Engineer: The target is a NUDIX hydrolase from Comamonadaceae, with this sequence: MEPQQEAPDEEPEPIEEYVPGTANGRNYMTRLCHFPDGPWYIDVIHIESLPPLHDSDRTWLTRAEAVQAADKLVADLAH

The starting antibody Fv, numbered sequentially along each chain, is: VH: QVQLQESGPGLVKPSETLSLTCTVSGFDINDYIIHWVRQAPGKGLEWLGVIFPGGLTWYNTPFTSRLTISVDTSKNQFSLKLSSVTAADTAVYYCARENDPPLAHWGQGTLVTVSS VL: EIVLTQSPDFQSVTPKEKVTITCRASQSVSDYVHWYQQKPDQSPKLLIKHASTLQSGIPSRFSGSGSGTDFTLTINSLEAEDAATYYCQQSYETPLTFGQGTKLEIK

Predicted structure:
């Protein structure tokens, strides 16, 4: 009796890109992610001389909305 | 099989520019953050700076005027230049790839000696 | 910048003993502390990430703990191959900084 074989689940890797910015005098670099058919999310924001920000719980319909969200997160930091 | 390999001249005269390369393989150079770290003989580790995909760089404060980190994606190479070197710049120089945590994969290092 | 102070600077221990190395940060770094092992003429090797997560391929005799300012690397039942220098490193903010190192020798 041959063992039953199934095709493996193929889930695409998220698509990642780095988006630089400056907000409130702070230089930052955002790692944005999305699945090909899915929404956008922020994986991490690297901020020069500050702790990174993580926001993987929220998603946006468009790249532009996610970029704006990253910029606002950095701009709203107290300092 | 992630690989990073530093290479450089071995010996540099004081006041000249130290130039190094880090040749990488086994990953897409455009997807990862690269750090440079050095270690003077018998001493601890000192972070020099970082380069992000797309070429943005951040430098450790003492080096901001002398250090340039760059990338040539067509060659799978990162470069470090340190100008106006002194004996205090004698060290083993490492490149390291970040993917949480920042210094997860290291090259083997290359010794640069600053001497007349 | 964030200063990390390791203790002790040096320790000589008998095989199979337990070793504890501490790392104190000059300010809170949450759990953004990582531990490295470096043997002579080698690059550093990641052991522990995020204070307590064992890196893949590292023996289970290594463990880490702590949060905030005080962190500990523990090696249970030391082996001869564990003779090395150990560094803590923070990634809470740039510039990234390392402890001064702890050299372990094993008799």
């Amino acid at each position: 009796m041959e063992p039953q074989q199934e095709a493996p689940d193929e889930e695409p890797e998220p698509i990642e890109e780095y988006v630089p910015g400056t907000a409130n005098g702070r230089n930052y670099m955002t790692r944005l992610c999305h699945f090909p058919d899915g929404p956008w999310y922020i994986d991490v924001i690297h901020i020069e001389s500050l702790p990174p920000l993580h926001d993987s719980d929220r998603t946006w319909l468009t790249r532009a909305e996610a970029v704006q969200a990253a910029d606002k997160l950095v701009a709203d930091l107290a300092h | 099989q992630v690989q990073l390999q530093e290479s450089g001249p071995g010996l540099v005269k004081p006041s000249e520019t130290l130039s190094l390369t880090c040749t990488v393989s086994g990953f897409d150079i455009n997807d990862y953050i690269i750090h440079w770290v050095r270690q003077a003989p018998g001493k601890g580790l000192e972070w020099l700076g970082v380069i992000f995909p797309g070429g943005l760089t951040w430098y450790n404060t003492p080096f901001t005027s002398r250090l340039t980190i760059s990338v040539d994606t067509s060659k799978n190479q990162f470069s470090l230049k340190l100008s106006s070197v002194t004996a205090a710049d004698t060290a083993v120089y490492y490149c390291a790839r970040e993917n949480d945590p920042p210094l997860a994969h290291w090259g083997q290092g290359t010794l640069v000696t600053v001497s007349s | 910048e964030i200063v990390l102070t390791q203790s002790p600077d040096f320790q000589s221990v008998t095989p199979k003993e337990k070793v504890t190395i501490t790392c104190r940060a000059s300010q809170s770094v949450s759990d953004y502390v990582h531990w490295y092992q470096q043997k002579p003429d080698q690059s550093p090797k990641l052991l522990i990430k995020h204070a307590s997560t064992l890196q893949s391929g590292i023996p289970s005799r290594f463990s880490g703990s702590g949060s905030g300012t005080d962190f500990t690397l523990t090696i249970n039942s030391l082996e001869a191959e564990d003779a090395a220098t150990y560094y803590c490193q923070q990634s809470y903010e740039t510039p990234l900084t390392f402890g001064q190192g702890t050299k372990l020798e094993i008799k």

Analyst: Every structure and outcome here is computed rather than measured, with rankings drawn from predicted interfaces.

Engineer: Heavy-chain I33 rests against target Y18 and H46. What does I33→L do?

Analyst: It ranks worse than the starting sequence, which stays as the parent. The variant has no reliable predicted placement, so contacts cannot explain the drop.

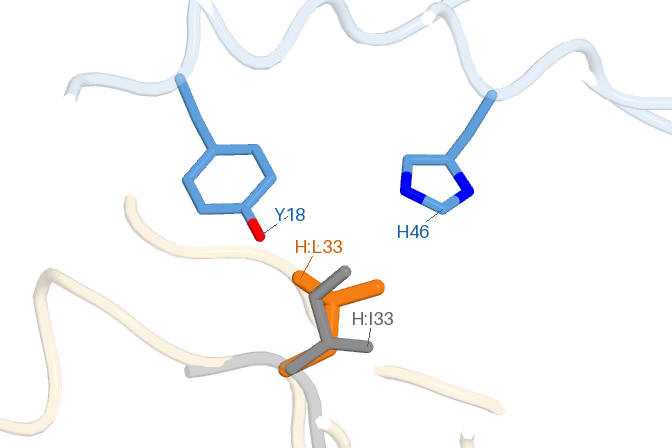
Heavy-chain I33→L near target Y18 and H46, with the old side chain gray, the new one orange and target residues blue. Only one of the repeated predictions is pictured each time, with dashes for its possible hydrogen bonds; the description keeps to bonds found in a majority of the models.

Engineer: Light-chain T94 hydrogen-bonds to the backbone of target S49. How about T94→V?

Analyst: Predicted affinity decreases sharply, and the binding mode is uncertain. Valine has nearly the shape of threonine but lacks its hydroxyl, which suggests that the hydrogen bond matters.

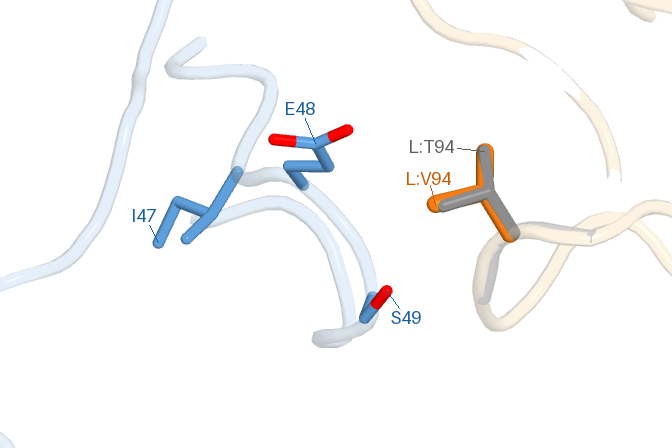
Light-chain T94→V, overlaid on the parent's pose, beside target I47, E48 and S49.

Engineer: And light-chain E93→I, where the glutamate touches target L50?

Analyst: That ranks far better and becomes the parent sequence. Isoleucine contacts target S49, L50 and P51, while light-chain Y32 gains target P52. A nonpolar side chain probably suits the leucine and proline of this loop better than a charged one.

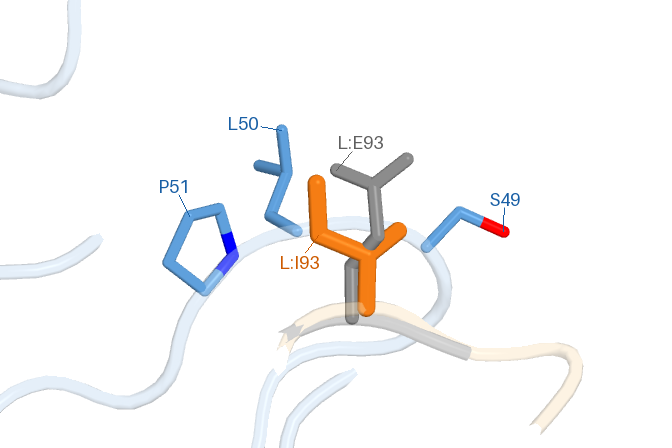
Light-chain E93→I with target S49, L50 and P51.

Engineer: What about light-chain T94→I, replacing the threonine bonded to the target S49 backbone?

Analyst: It scores far below the parent sequence, with no dependable pose. Isoleucine cannot supply that side-chain hydrogen bond either, and extra nonpolar bulk apparently does not compensate.

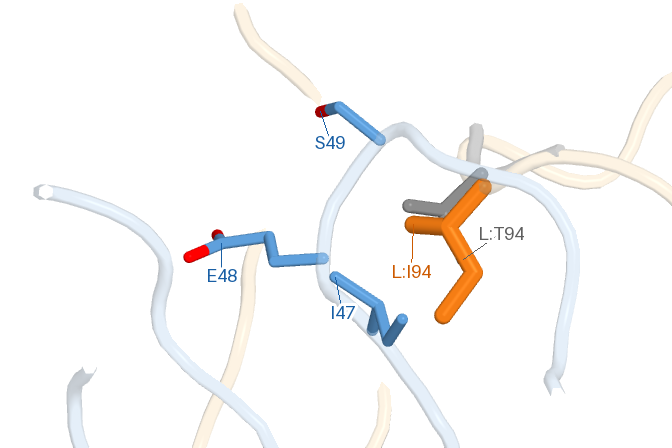
Light-chain T94→I, superimposed on the parent's pose, near target I47, E48 and S49.

Engineer: Light-chain Y92 lies against target P51 and P52. How does Y92→H fare?

Analyst: It ranks far worse. Histidine keeps P51 but loses P52, and light-chain Y32 loses P52 too. Aromatic rings often stack well on prolines, and the smaller, more polar histidine may cover this pair poorly.

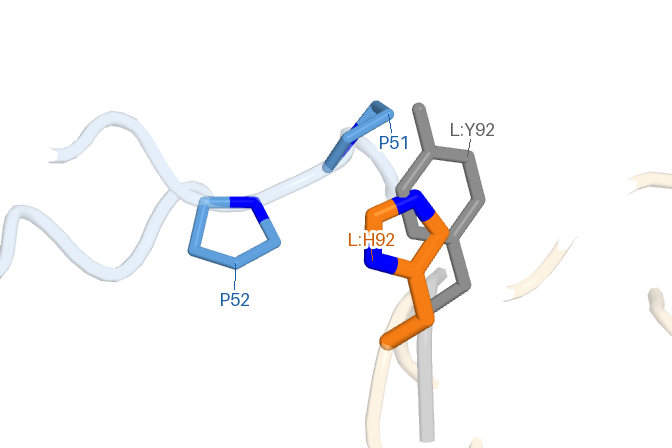
Light-chain Y92→H beside target P51 and P52.

Engineer: Take heavy-chain D31→K + L56→Y. D31 only grazes target Y18, and L56 contacts target M29.

Analyst: Predicted affinity increases, and both mutations enter the parent sequence. K31 still only grazes Y18, whereas Y56 spans target P20 and M29. Heavy-chain F52 also gains target Y18, and heavy-chain W58 gains M29. The tyrosine's broader reach is a plausible cause, but neither mutation is tested alone.

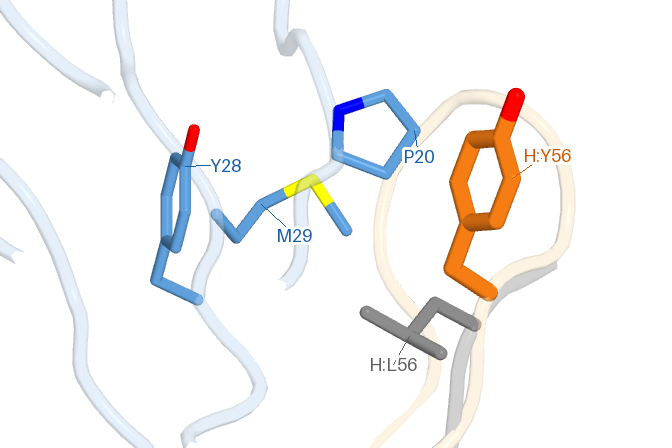
Heavy-chain L56→Y with target P20, Y28 and M29.

Engineer: Heavy-chain W58 now touches target Y28, M29, H46, I47 and E48. What happens with W58→Y?

Analyst: The variant falls far below the parent sequence and cannot be placed with confidence. A single ring may be too small to bridge these strand residues as tryptophan does.

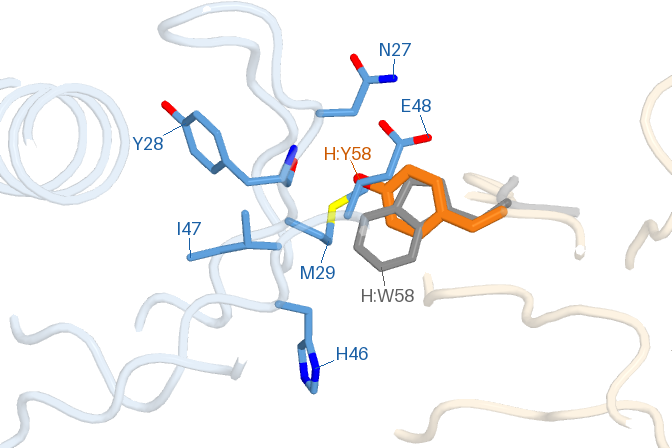
Heavy-chain W58→Y amid target N27 to M29 and H46 to E48.

Engineer: And heavy-chain W58→N, facing that same patch?

Analyst: It also ranks far worse, again without a trustworthy pose. A small polar amide presumably cannot replace the broad packing face of tryptophan.

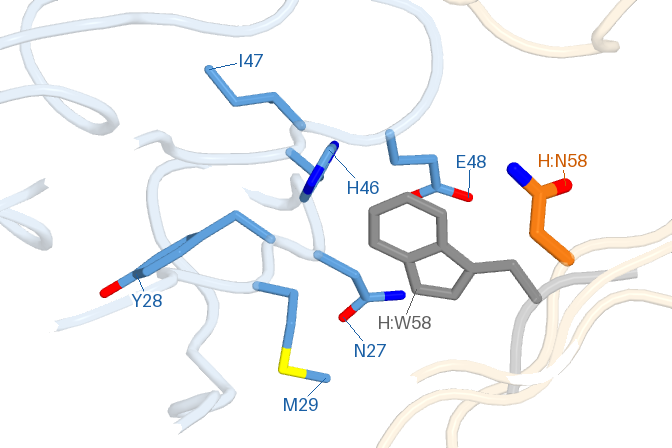
Heavy-chain W58→N with target N27 to M29 and H46 to E48.

Engineer: Heavy-chain I33 and P53 both lean on target Y18. What comes of I33→S + P53→W?

Analyst: A large decrease in predicted affinity. W53 still contacts Y18, but S33 hardly reaches it, and heavy-chain F52 loses target H46. Lost nonpolar surface at 33 or added bulk at 53 could be responsible, and the pair does not separate them.

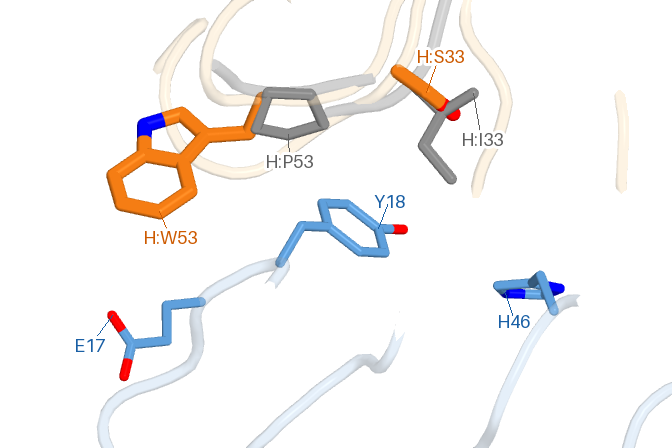
Heavy-chain I33→S + P53→W near target E17, Y18 and H46.

Engineer: Heavy-chain P101, in CDR-H3, has no consistent contact with the target. What does P101→F give?

Analyst: It ranks better and is carried into the parent sequence. Phenylalanine reaches target V44, H46 and P52, although heavy-chain W58 loses target M29. The ring seems to fill unused space between the target's strand and loop.

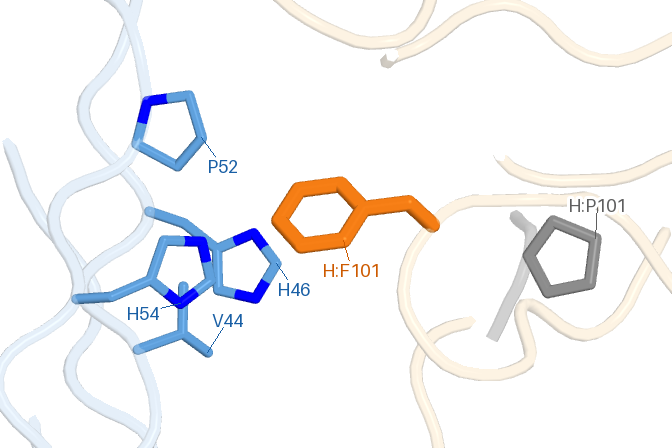
Heavy-chain P101→F with target V44, H46, P52 and H54.

Engineer: Heavy-chain E98 just brushes target H46. How does E98→Y compare?

Analyst: It scores below the parent sequence. Tyrosine does settle against H46, but heavy-chain F101 loses target V44. The two rings may compete for room, so one contact comes at the expense of another.

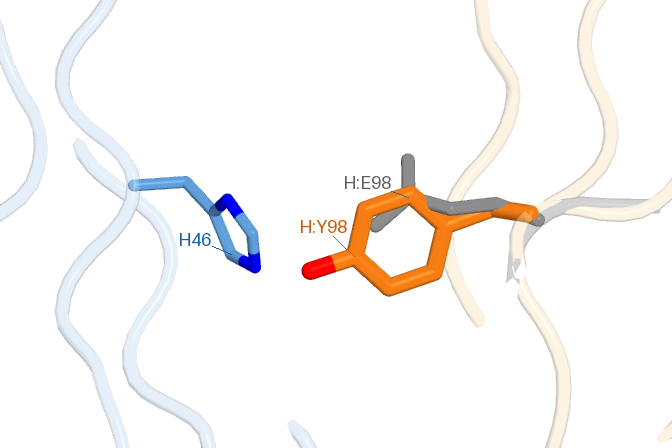
Heavy-chain E98→Y beside target H46.

Engineer: What about heavy-chain I33→L in this parent sequence, where isoleucine contacts only target Y18?

Analyst: The ranking is about the same, and I33 stays. Leucine keeps the Y18 contact. Since this mutation ranks worse in the starting sequence, its effect appears to depend on the surrounding interface.

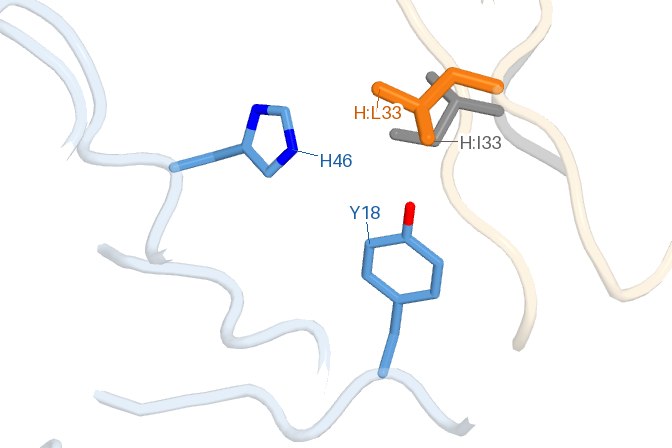
Heavy-chain I33→L with target Y18 and H46.

Engineer: Heavy-chain F52 meets target Y18, M29 and H46. What follows from F52→P?

Analyst: Predicted affinity decreases. Proline retains only M29, and heavy-chain Y56 loses target P20 and M29. Heavy-chain I33 and W58 pick up M29, and W58 adds target N27, but this rearrangement apparently cannot make up for the missing aromatic ring.

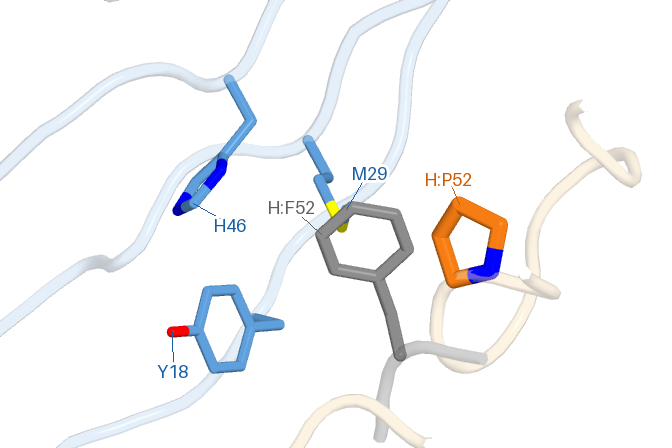
Heavy-chain F52→P among target Y18, M29 and H46.

Engineer: And heavy-chain Y56→Q, where tyrosine covers target P20 and M29?

Analyst: It scores about level with the parent sequence, which keeps Y56. Glutamine holds M29 but not P20, and heavy-chain F52 loses target Y18. Those contacts look dispensable here, a reason for caution in crediting them for the earlier paired gain.

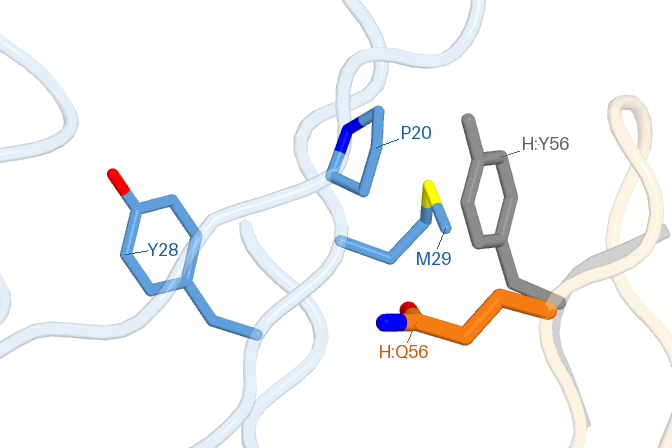
Heavy-chain Y56→Q near target P20, Y28 and M29.

Engineer: Heavy-chain W58 currently sits against target Y28, H46, I47 and E48. How does W58→H do?

Analyst: It ranks far worse. Only the E48 contact survives, so histidine's ring is probably too small to span the patch.

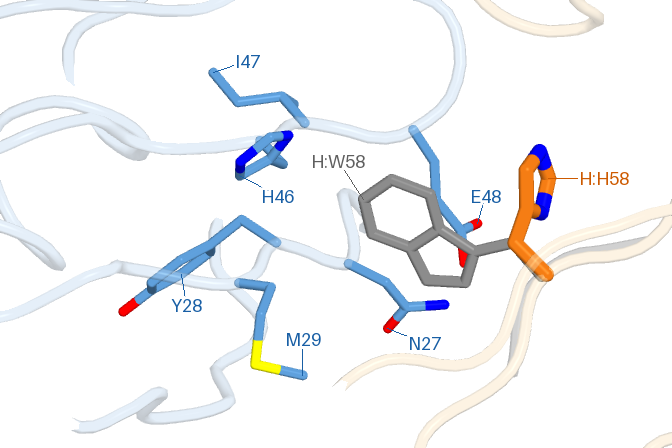
Heavy-chain W58→H beside target N27 to M29 and H46 to E48.

Engineer: What of heavy-chain W58→K, starting from those same contacts?

Analyst: Predicted affinity drops steeply. Lysine lies against target E48 and forms a salt bridge with it, but loses tryptophan's other partners. Heavy-chain Y56 also loses target P20, and light-chain Y92 loses target P52. A charge pair seems a poor trade for broad packing.

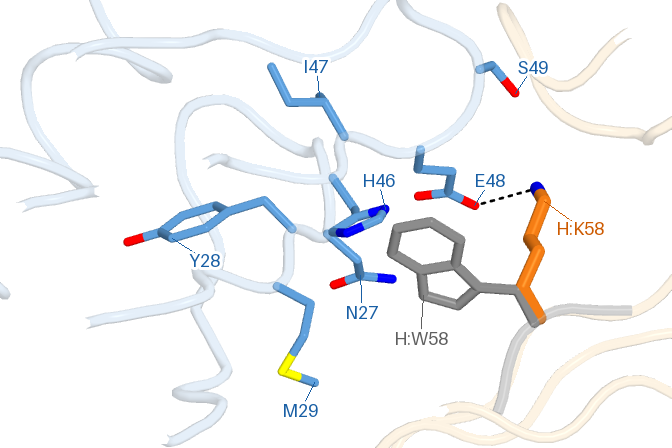
Heavy-chain W58→K with target N27 to M29 and H46 to S49.

Engineer: Consider heavy-chain W58→F + light-chain T94→F. The tryptophan covers that strand patch, and the threonine bonds to the target S49 backbone.

Analyst: The pair scores far below the parent sequence. F58 contacts target N27 and E48, while F94 only skims target H46 through S49, without the hydrogen bond. Either mutation could account for it, since other replacements at each position rank far worse on their own.

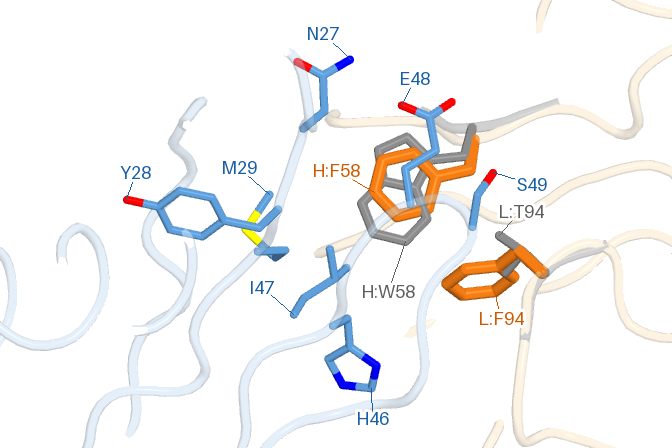
Heavy-chain W58→F + light-chain T94→F near target N27 to M29 and H46 to S49.

Engineer: Light-chain Y32 rests on target P52 and hydrogen-bonds to target H54. What does Y32→H change?

Analyst: Predicted affinity is essentially unchanged, and Y32 stays. Histidine makes only glancing contact with P52 and lacks the bond to H54, suggesting that these interactions contribute little here.

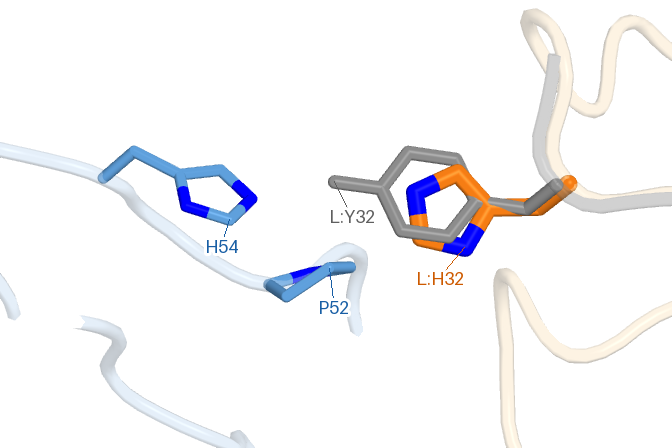
Light-chain Y32→H beside target P52 and H54.

Engineer: Which sequence ranks best overall?

Analyst: The one carrying light-chain E93→I and heavy-chain D31→K + L56→Y + P101→F. It ranks far better than the start, and its interface is predicted with confidence: VH: QVQLQESGPGLVKPSETLSLTCTVSGFDINKYIIHWVRQAPGKGLEWLGVIFPGGYTWYNTPFTSRLTISVDTSKNQFSLKLSSVTAADTAVYYCARENDFPLAHWGQGTLVTVSS VL: EIVLTQSPDFQSVTPKEKVTITCRASQSVSDYVHWYQQKPDQSPKLLIKHASTLQSGIPSRFSGSGSGTDFTLTINSLEAEDAATYYCQQSYITPLTFGQGTKLEIK

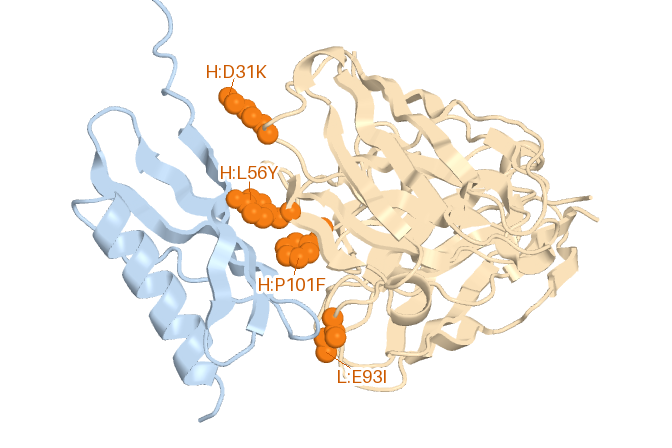
The whole final complex, with the target pale blue, the binder pale orange and side chains that differ from the start as orange spheres.

Engineer: So what does this target want from a binder?

Analyst: The predictions favor broad aromatic cover of its strands. That means tryptophan at heavy-chain 58, over target Y28 and H46 to E48, and phenylalanine at heavy-chain 52, against target Y18, M29 and H46. Phenylalanine at heavy-chain 101 extends that cover across target V44, H46 and P52.

Along the target loop from S49 to P52, they favor nonpolar isoleucine at light-chain 93, tyrosine at light-chain 92 against the prolines, and threonine at light-chain 94 for its hydrogen bond to the backbone. There is more latitude elsewhere: the best sequence tolerates leucine at heavy-chain 33, glutamine at heavy-chain 56 or histidine at light-chain 32.

The predictions argue against shrinking heavy-chain W58 or F52 or light-chain Y92, removing the hydroxyl of light-chain T94, leaving glutamate at light-chain 93, or adding tyrosine at heavy-chain 98 alongside F101. They also disfavor pairing serine at heavy-chain 33 with tryptophan at 53.